# Side-chain replacements in a minibinder against a CoA-binding domain-containing protein

The starting design is a 68-residue minibinder that meets its target, a CoA-binding domain-containing protein, through helices 1 and 3 and the loops that follow them. All structures here are models, and every effect on binding is a prediction drawn from them rather than a measurement.

Target sequence: MDDIRDISDDEARVAELVRSARRIAVLGIKTEAQSDQPAFYVASYLQGAGVEVIPVPVYYPDVKTILGQQVYRRVADVPGPIDIVDVFRRGQDVAGHLDDLLAARPRAVWLQSGIRNDQVAERLVEAGILVVQDRCLMVEHRRHAGRG

Starting design: DLAERIARFLEGASELTRQLYERYVALGGDPEQAYQTLISINYRDEEDPEAVAAWRNFQAFLRERGAQ

Folding the sequences together gives this model.
């Protein structure tokens, strides 16, 4: 039986991923100055819920820390294993990060709400990486991993 | 399906983003256009010229149609 690694519509597998993820790199994270935007407040939520959040901004070249954590400029530079790379980049911009994501070899890559790129997803799946597209990690974490 | 994707996007969105979407559509704006504009603003640099222009056009629509 083939193991389908684009799990976007598989609630049980999404729930398991969300419950088990402890180290999450946030690619395209914004700063505290943009606290009303999902590229910041989702990361803030995850950190408040006990997740180790690793900021990987695309912009803000002079920023050295976000959420009190050291910034990395490439996902592949993050030391240690990554459970989820949570991606806040438009679908057309995700392809530019493919080599970085493949080099980092995370357990999963998560494309946030409104973000789809089936070609990138196929490449990640072929490399053995789980993919979630067009879902909000904050919403799913509240649903599946919260103590509520 | 576009309606399902929009609903999912709004579920994780801020109150302001949801209100902007609803107002744009209530004033006769195209739901797909509102959705694509709000996604573009959320996932781009605040100083990106295309994001600035998209936001400016969105606001102009609300202002002009809201005055009717």
């Amino acid at each position: 039986m083939d193991d389908i690694r684009d799990i976007s519509d598989d609630e049980a597998r999404v729930a398991e991923l969300v419950r088990s993820a402890r180290r999450i790199a946030v690619l395209g994270i914004k700063t505290e100055a943009q606290s009303d935007q999902p590229a910041f407040y989702v990361a803030s939520y995850l950190q408040g819920a006990g997740v180790e959040v690793i900021p990987v901004p695309v912009y803000y070249p002079d920023v050295k820390t976000i959420l009190g954590q050291q910034v990395y400029r490439r996902v592949a530079d993050v030391p240690g294993p990554i459970d989820i790379v949570d991606v806040f980049r438009r679908g057309q911009d995700v392809a530019g990060h493919l080599d970085d994501l493949l080099a980092a070899r995370p357990r999963a890559v998560w494309l946030q709400s409104g973000i789809r790129n089936d070609q990138v997803a196929e490449r990640l799946v072929e490399a053995g990486i789980l993919v979630v597209q067009d879902r909000c990690l904050m919403v799913e974490h509240r649903r599946h991993a919260g103590r509520g | 399906d576009l309606a399902e994707r929009i609903a999912r996007f709004l579920e994780g969105a801020s109150e302001l983003t949801r209100q902007l979407y609803e107002r744009y559509v209530a004033l006769g704006g195209d739901p797909e256009q509102a959705y694509q504009t709000l996604i573009s603003i959320n996932y781009r640099d605040e100083e990106d010229p295309e994001a600035v222009a998209a936001w400016r056009n969105f606001q102009a629509f609300l202002r002009e149609r809201g005055a009717q």

On binder helix 1, Arg5 and Arg8 form salt bridges with target Asp134, Phe9 rests on target Ser113, and Glu11 pairs with target Arg143. The backbones of binder Gly12 and Ser14 hydrogen-bond to target Tyr41. On helix 3, Ile39, Asn42 and Tyr43 lie against target Gly114, Pro38 and Phe88, respectively. The binder's next loop, Arg44 to Glu46, reaches target Lys30, Tyr59, Tyr60 and Arg90.

Each round modifies the reference, the best design so far, and is compared with it.

## Round 1: I41Y and R44G

Together, I41Y and R44G leave the ranking about the same, so the starting design remains the reference. Binder position 41, in helix 3, only grazes target Lys30 and Gln37 with either side chain. Gly44 gives up packing against target Arg90 but also removes a like-charge pairing, and binder Asp48 gains a salt bridge to that arginine. These effects may cancel.

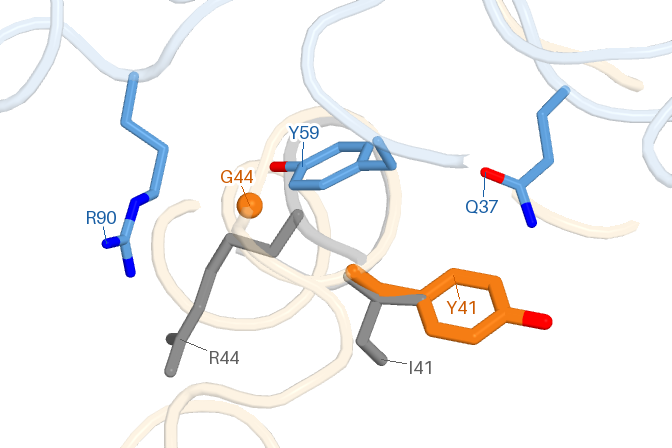
I41Y and R44G near target Gln37, Tyr59 and Arg90, with old side chains gray, new ones orange and target residues blue. In every panel, a dashed line is a polar contact in that particular model; the text goes by what most predictions agree on, which may be fewer bonds.

## Round 2: Y43S

Y43S is predicted to weaken binding. The binder's tyrosine packs against target Phe88, Ser113 and Ile115 and hydrogen-bonds to the Ser113 backbone, whereas serine touches target Arg89 and Arg90 instead. It is probably too short to fill this partly hydrophobic site.

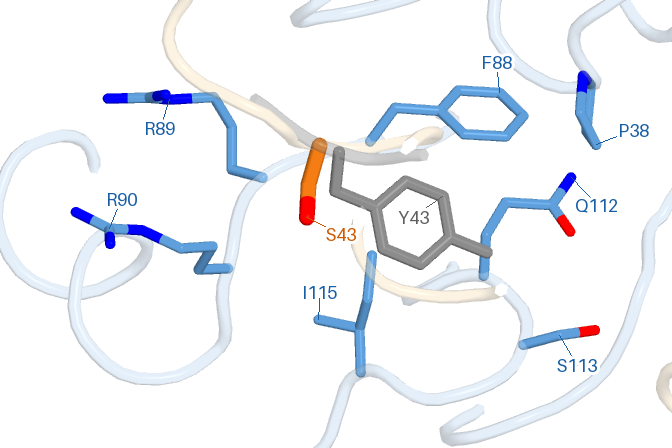
Y43S among target Phe88, Arg89, Arg90, Ser113 and Ile115.

## Round 3: I39V and N42L

The design with I39V and N42L ranks higher and becomes the reference. Both helix 3 positions keep their partners: Val39 sits on target Gly114, while Leu42 covers target Pro38 and retains the backbone hydrogen bond to target Lys30. Leucine may suit the nonpolar proline ring better than asparagine, but the gain cannot be assigned to either replacement alone.

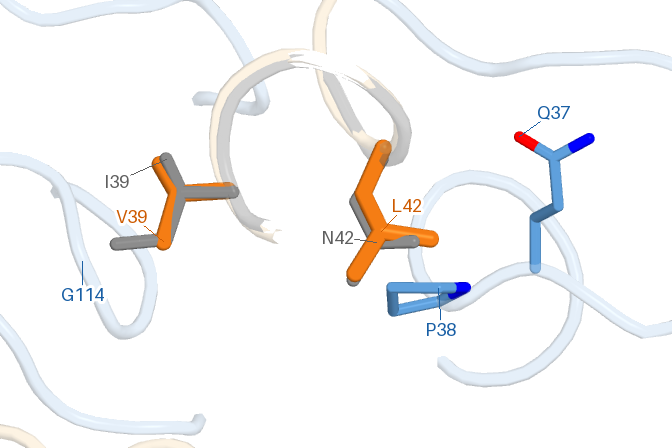
I39V and N42L beside target Gln37, Pro38 and Gly114.

## Round 4: R44G

On its own, R44G makes little difference to predicted binding and is not kept. The binder loop loses its packing on target Arg90 and its backbone hydrogen bond to target Lys30. Binder Asp48 again pairs with Arg90, which may compensate.

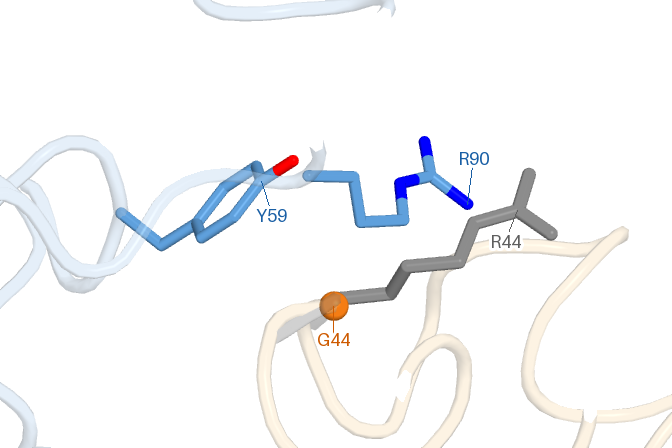
R44G near target Tyr59 and Arg90.

## Round 5: G12T

With G12T, the design is predicted to bind much more weakly. Threonine keeps the backbone hydrogen bond to target Tyr41, adds one to target Ser113, and packs against target Cys136 and Val139. However, binder Glu11 loses target Val139 and Arg143, and binder Val39 leaves target Gly114. The branched side chain seems to displace helix 1 where glycine allows a close approach.

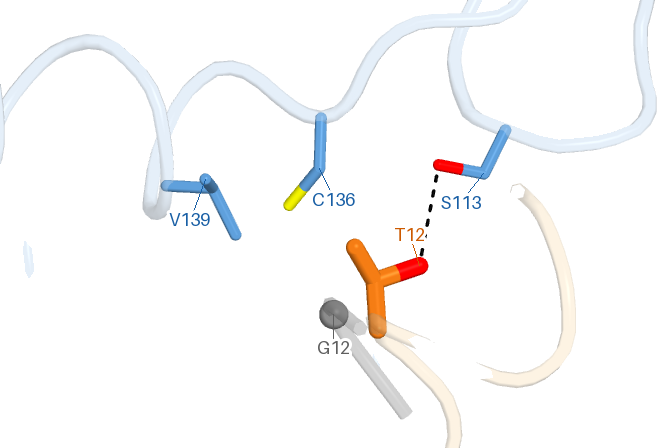
G12T against target Ser113, Cys136 and Val139.

## Round 6: V39M

V39M ranks lower. Methionine lies on target Gly114 just as valine does, and binder Glu46 even gains a salt bridge to target Lys30, so the contacts do not explain the decline. A long, flexible side chain may fit this spot less well than a compact one.

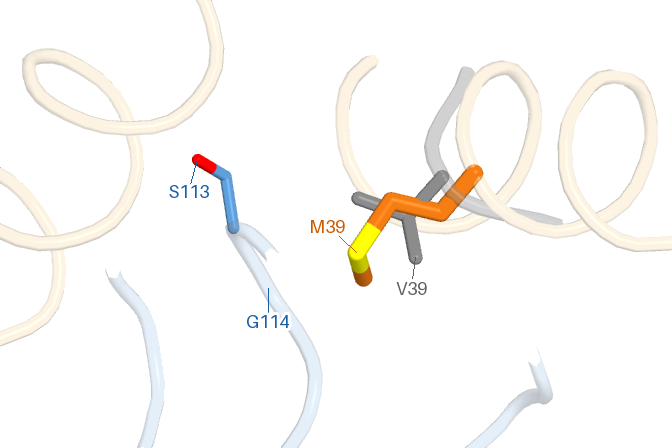
V39M beside target Ser113 and Gly114.

## Round 7: R5A and R8A

Combining R5A with R8A is predicted to weaken binding sharply, and the binder can no longer be placed reliably on the target. In the reference, binder Arg8 forms a salt bridge with target Asp134, which Arg5 only skirts. Losing that charge pair is a plausible cause, although the two replacements are not separated.

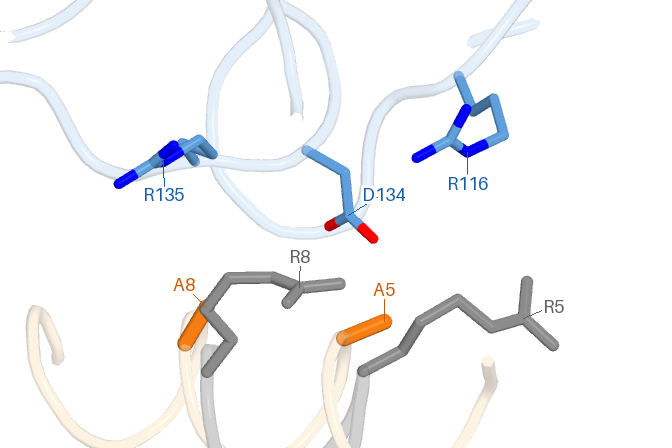
R5A and R8A near target Arg116, Asp134 and Arg135.

## Round 8: E11K and L42F

E11K with L42F is predicted to bind more weakly. Binder Lys11 still touches target Val139, but the salt bridge with target Arg143 becomes a meeting of positive charges. Binder Phe42 keeps target Pro38 and extends to Gln37. The charge reversal is the more obvious liability, though the larger ring could contribute.

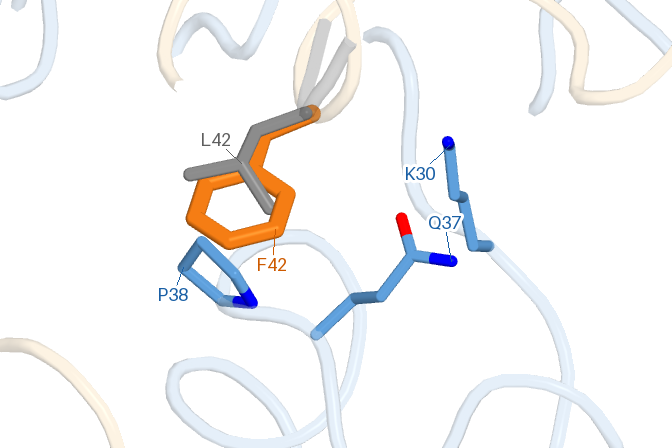
L42F beside target Lys30, Gln37 and Pro38.

## Round 9: Y43Q and E46S

The pair Y43Q and E46S ranks far lower. Binder Gln43 holds on to target Ile115 but loses Phe88 and the hydrogen bond to the Ser113 backbone. In the binder loop, Glu46 reaches target Gln34 and Gln37, whereas serine makes no lasting contact. Weakening two neighboring attachments probably accounts for the drop.

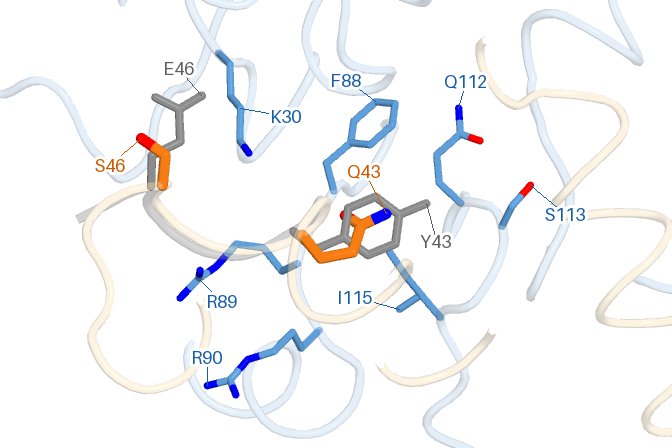
Y43Q and E46S with target Lys30, Phe88, Ser113 and Ile115.

## Round 10: S40D

S40D is predicted to strengthen binding and joins I39V and N42L in the reference. Where serine in helix 3 only brushes target Arg90, aspartate packs against it. Binder Tyr43 also gains target Arg89, and binder Glu46 forms a salt bridge with target Lys30. A negative charge plausibly suits this basic patch, although Asp40 itself shows no salt bridge.

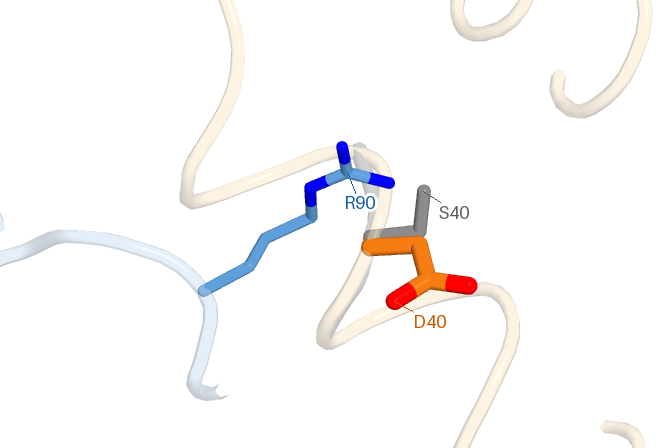
S40D next to target Arg90.

## Round 11: R44Y

The R44Y design ranks lower. Tyrosine keeps the backbone hydrogen bond to target Lys30 and the packing on target Arg90, and it trades the like-charge pairing for a hydrogen bond. Binder Glu50 also pairs with Arg90. These changes look favorable and leave the result unexplained.

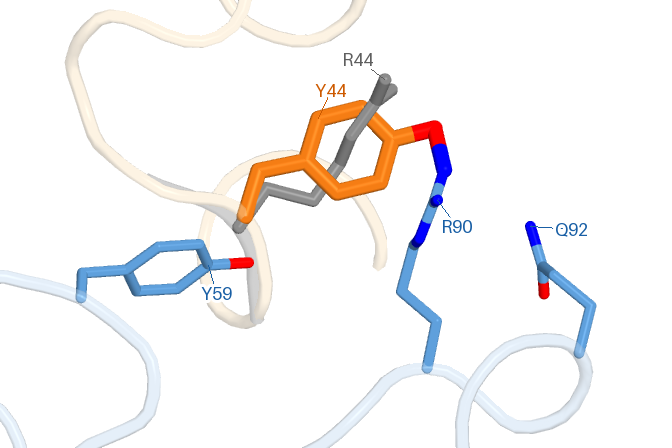
R44Y near target Tyr59, Arg90 and Gln92.

## Round 12: R5Y and A13F

R5Y and A13F together are predicted to weaken binding greatly. Binder Tyr5 hydrogen-bonds to target Asp134 in place of a salt bridge, while Phe13, in the loop after helix 1, adds packing on target Pro38 and Ser113. Binder Arg8 loses its salt bridge and hydrogen bond to Asp134, suggesting that the added bulk shifts the helix.

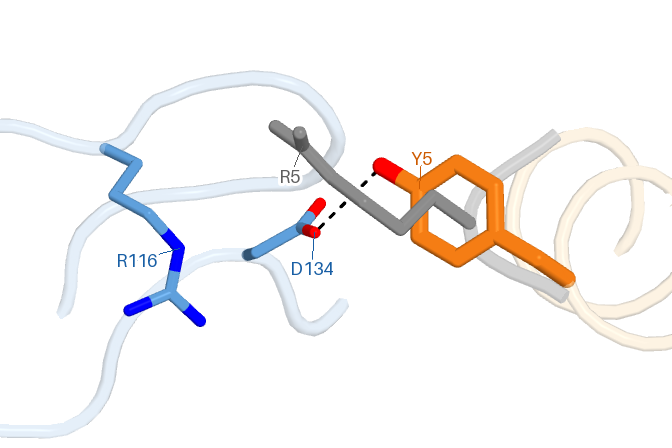
R5Y beside target Arg116 and Asp134.

## Round 13: V39A and E46M

A design carrying V39A and E46M ranks far lower. Binder Ala39 scarcely reaches target Gly114. Uncharged Met46 gives up the salt bridge to target Lys30 and the hydrogen bonds to target Gln37 and Tyr60, and binder Arg8 also releases target Asp134. Any of these losses could contribute.

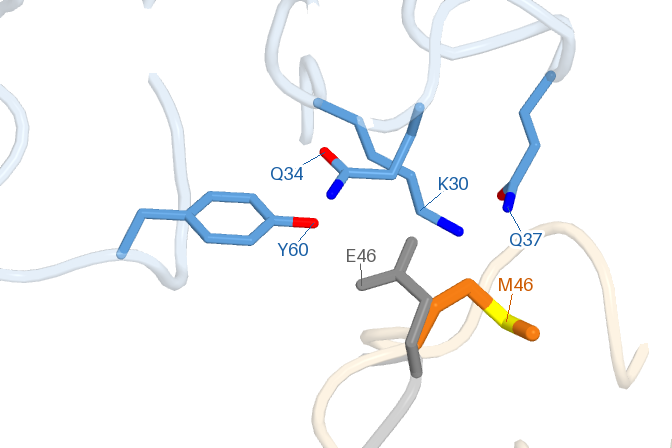
E46M among target Lys30, Gln34, Gln37 and Tyr60.

## Round 14: Y35S and R44L

Predicted binding is essentially unchanged by Y35S with R44L, and neither is kept. Binder Tyr35, in helix 3, is only marginally in contact with the target, so serine has little to lose. Leu44 preserves the backbone hydrogen bond to target Lys30 and the packing on target Arg90, suggesting that a positive charge is not required here.

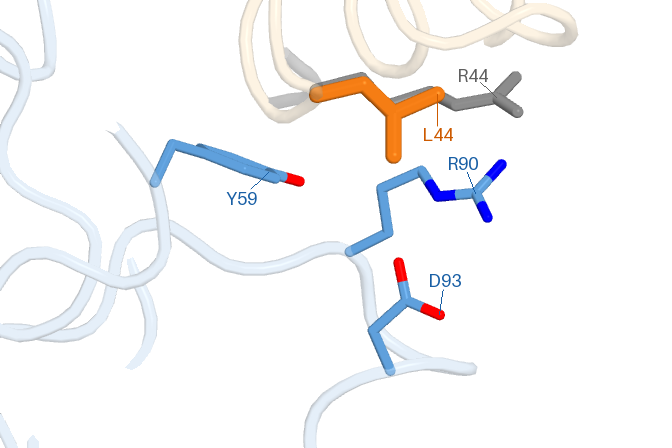
R44L near target Tyr59, Arg90 and Asp93.

## Round 15: R5I and I41T

With R5I and I41T, the design is predicted to bind far more weakly. Binder Ile5 loses the salt bridge to target Asp134 and the packing on target Arg116, while position 41 remains peripheral. Binder Tyr43 also loses target Arg89 and Arg90. A nonpolar residue may suit the charged surroundings of position 5 poorly, but its effect is not isolated.

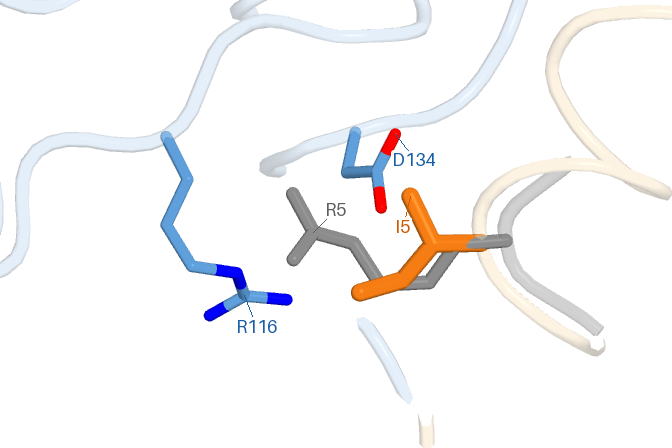
R5I beside target Arg116 and Asp134.

## Round 16: R44G

In the reference containing Asp40, R44G ranks lower. Glycine keeps the backbone hydrogen bond to target Lys30 but loses target Arg90, and binder Glu46 no longer packs against target Lys30 and Gln34. Since this replacement was neutral in round 4, its cost appears to depend on context, perhaps because a more flexible loop unsettles contacts gained with Asp40.

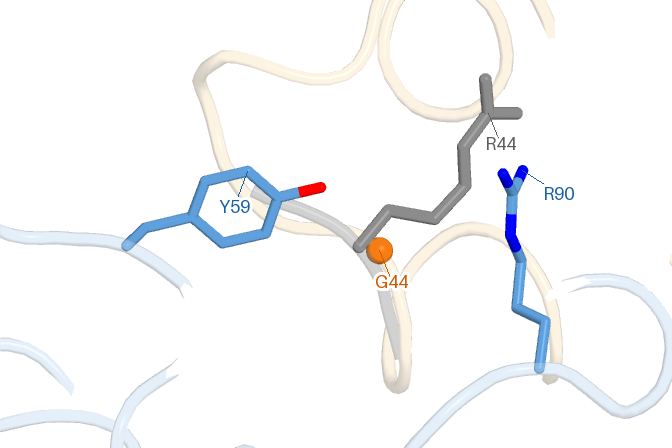
R44G near target Tyr59 and Arg90.

## Round 17: R5Q

R5Q ranks about level with the reference and is not adopted. Binder Gln5 makes only glancing contact with target Arg116 and Asp134, shedding both a like-charge pairing and a salt bridge. That bridge therefore seems dispensable, and its loss alone is unlikely to explain the earlier declines involving position 5.

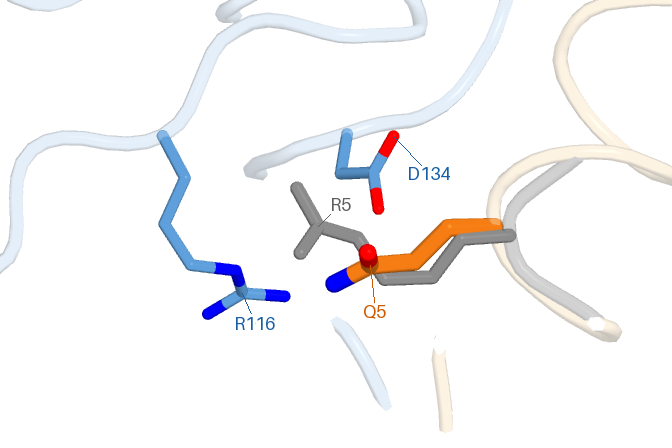
R5Q near target Arg116 and Asp134.

## Round 18: R5D and E46Y

R5D with E46Y is predicted to weaken binding severely. Binder Asp5 places a negative charge beside target Asp134. Binder Tyr46 only grazes target Gln37, abandoning glutamate's salt bridge to target Lys30 and its hydrogen bonds. Both repulsion and lost polar contacts may be responsible.

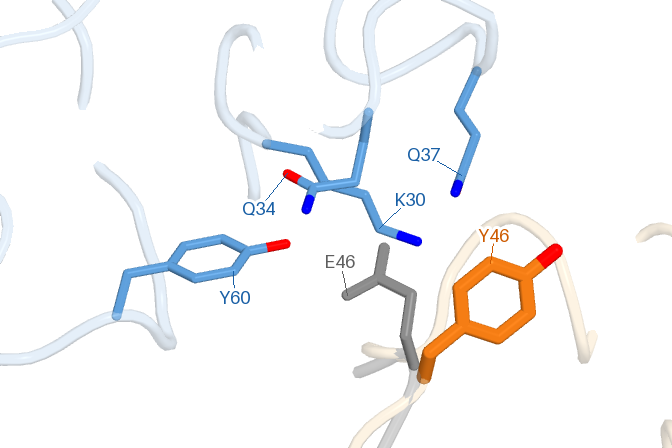
E46Y among target Lys30, Gln34, Gln37 and Tyr60.

## The final design: I39V, S40D and N42L

The best design is the reference from round 10. It ranks far higher than the starting design, and its interface is modeled with confidence.

Final design: DLAERIARFLEGASELTRQLYERYVALGGDPEQAYQTLVDILYRDEEDPEAVAAWRNFQAFLRERGAQ

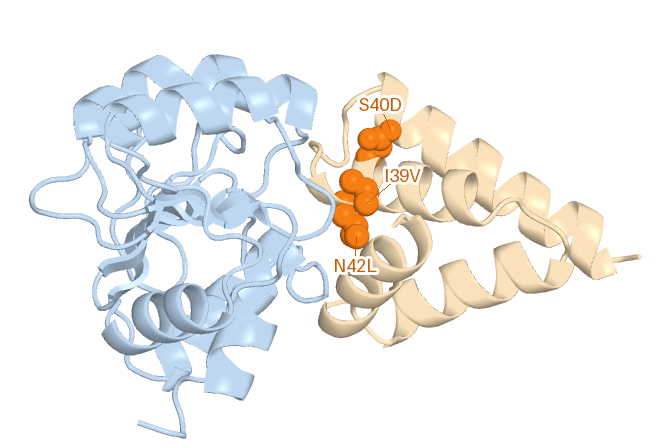
The final complex, with the target pale blue, the binder pale orange, and the I39V, S40D and N42L side chains as orange spheres.

## What the target wants from a binder

On binder helix 1, the predictions favor glycine at position 12, where threonine is costly despite its added contacts. They also favor Arg8 facing target Asp134 and Glu11 facing target Arg143, although those positions were changed only in pairs. Position 5 accepts arginine or glutamine, while every design with alanine, tyrosine, isoleucine or aspartate there ranks far lower, each alongside a second replacement.

On helix 3, the predictions favor Tyr43 against target Phe88 and Ile115, Asp40 beside target Arg90, and the combination of compact Val39 on target Gly114 with Leu42 on target Pro38. In the following binder loop, they favor Glu46 for the polar site around target Lys30, again on evidence from pairs. Position 44 tolerates arginine or leucine, the latter tested with Y35S.

The predictions argue against shrinking Tyr43, placing methionine at position 39, or putting tyrosine or glycine at position 44 once Asp40 is present. They also caution against bringing like charges to positions 5 and 11 in place of their salt bridges with target Asp134 and Arg143.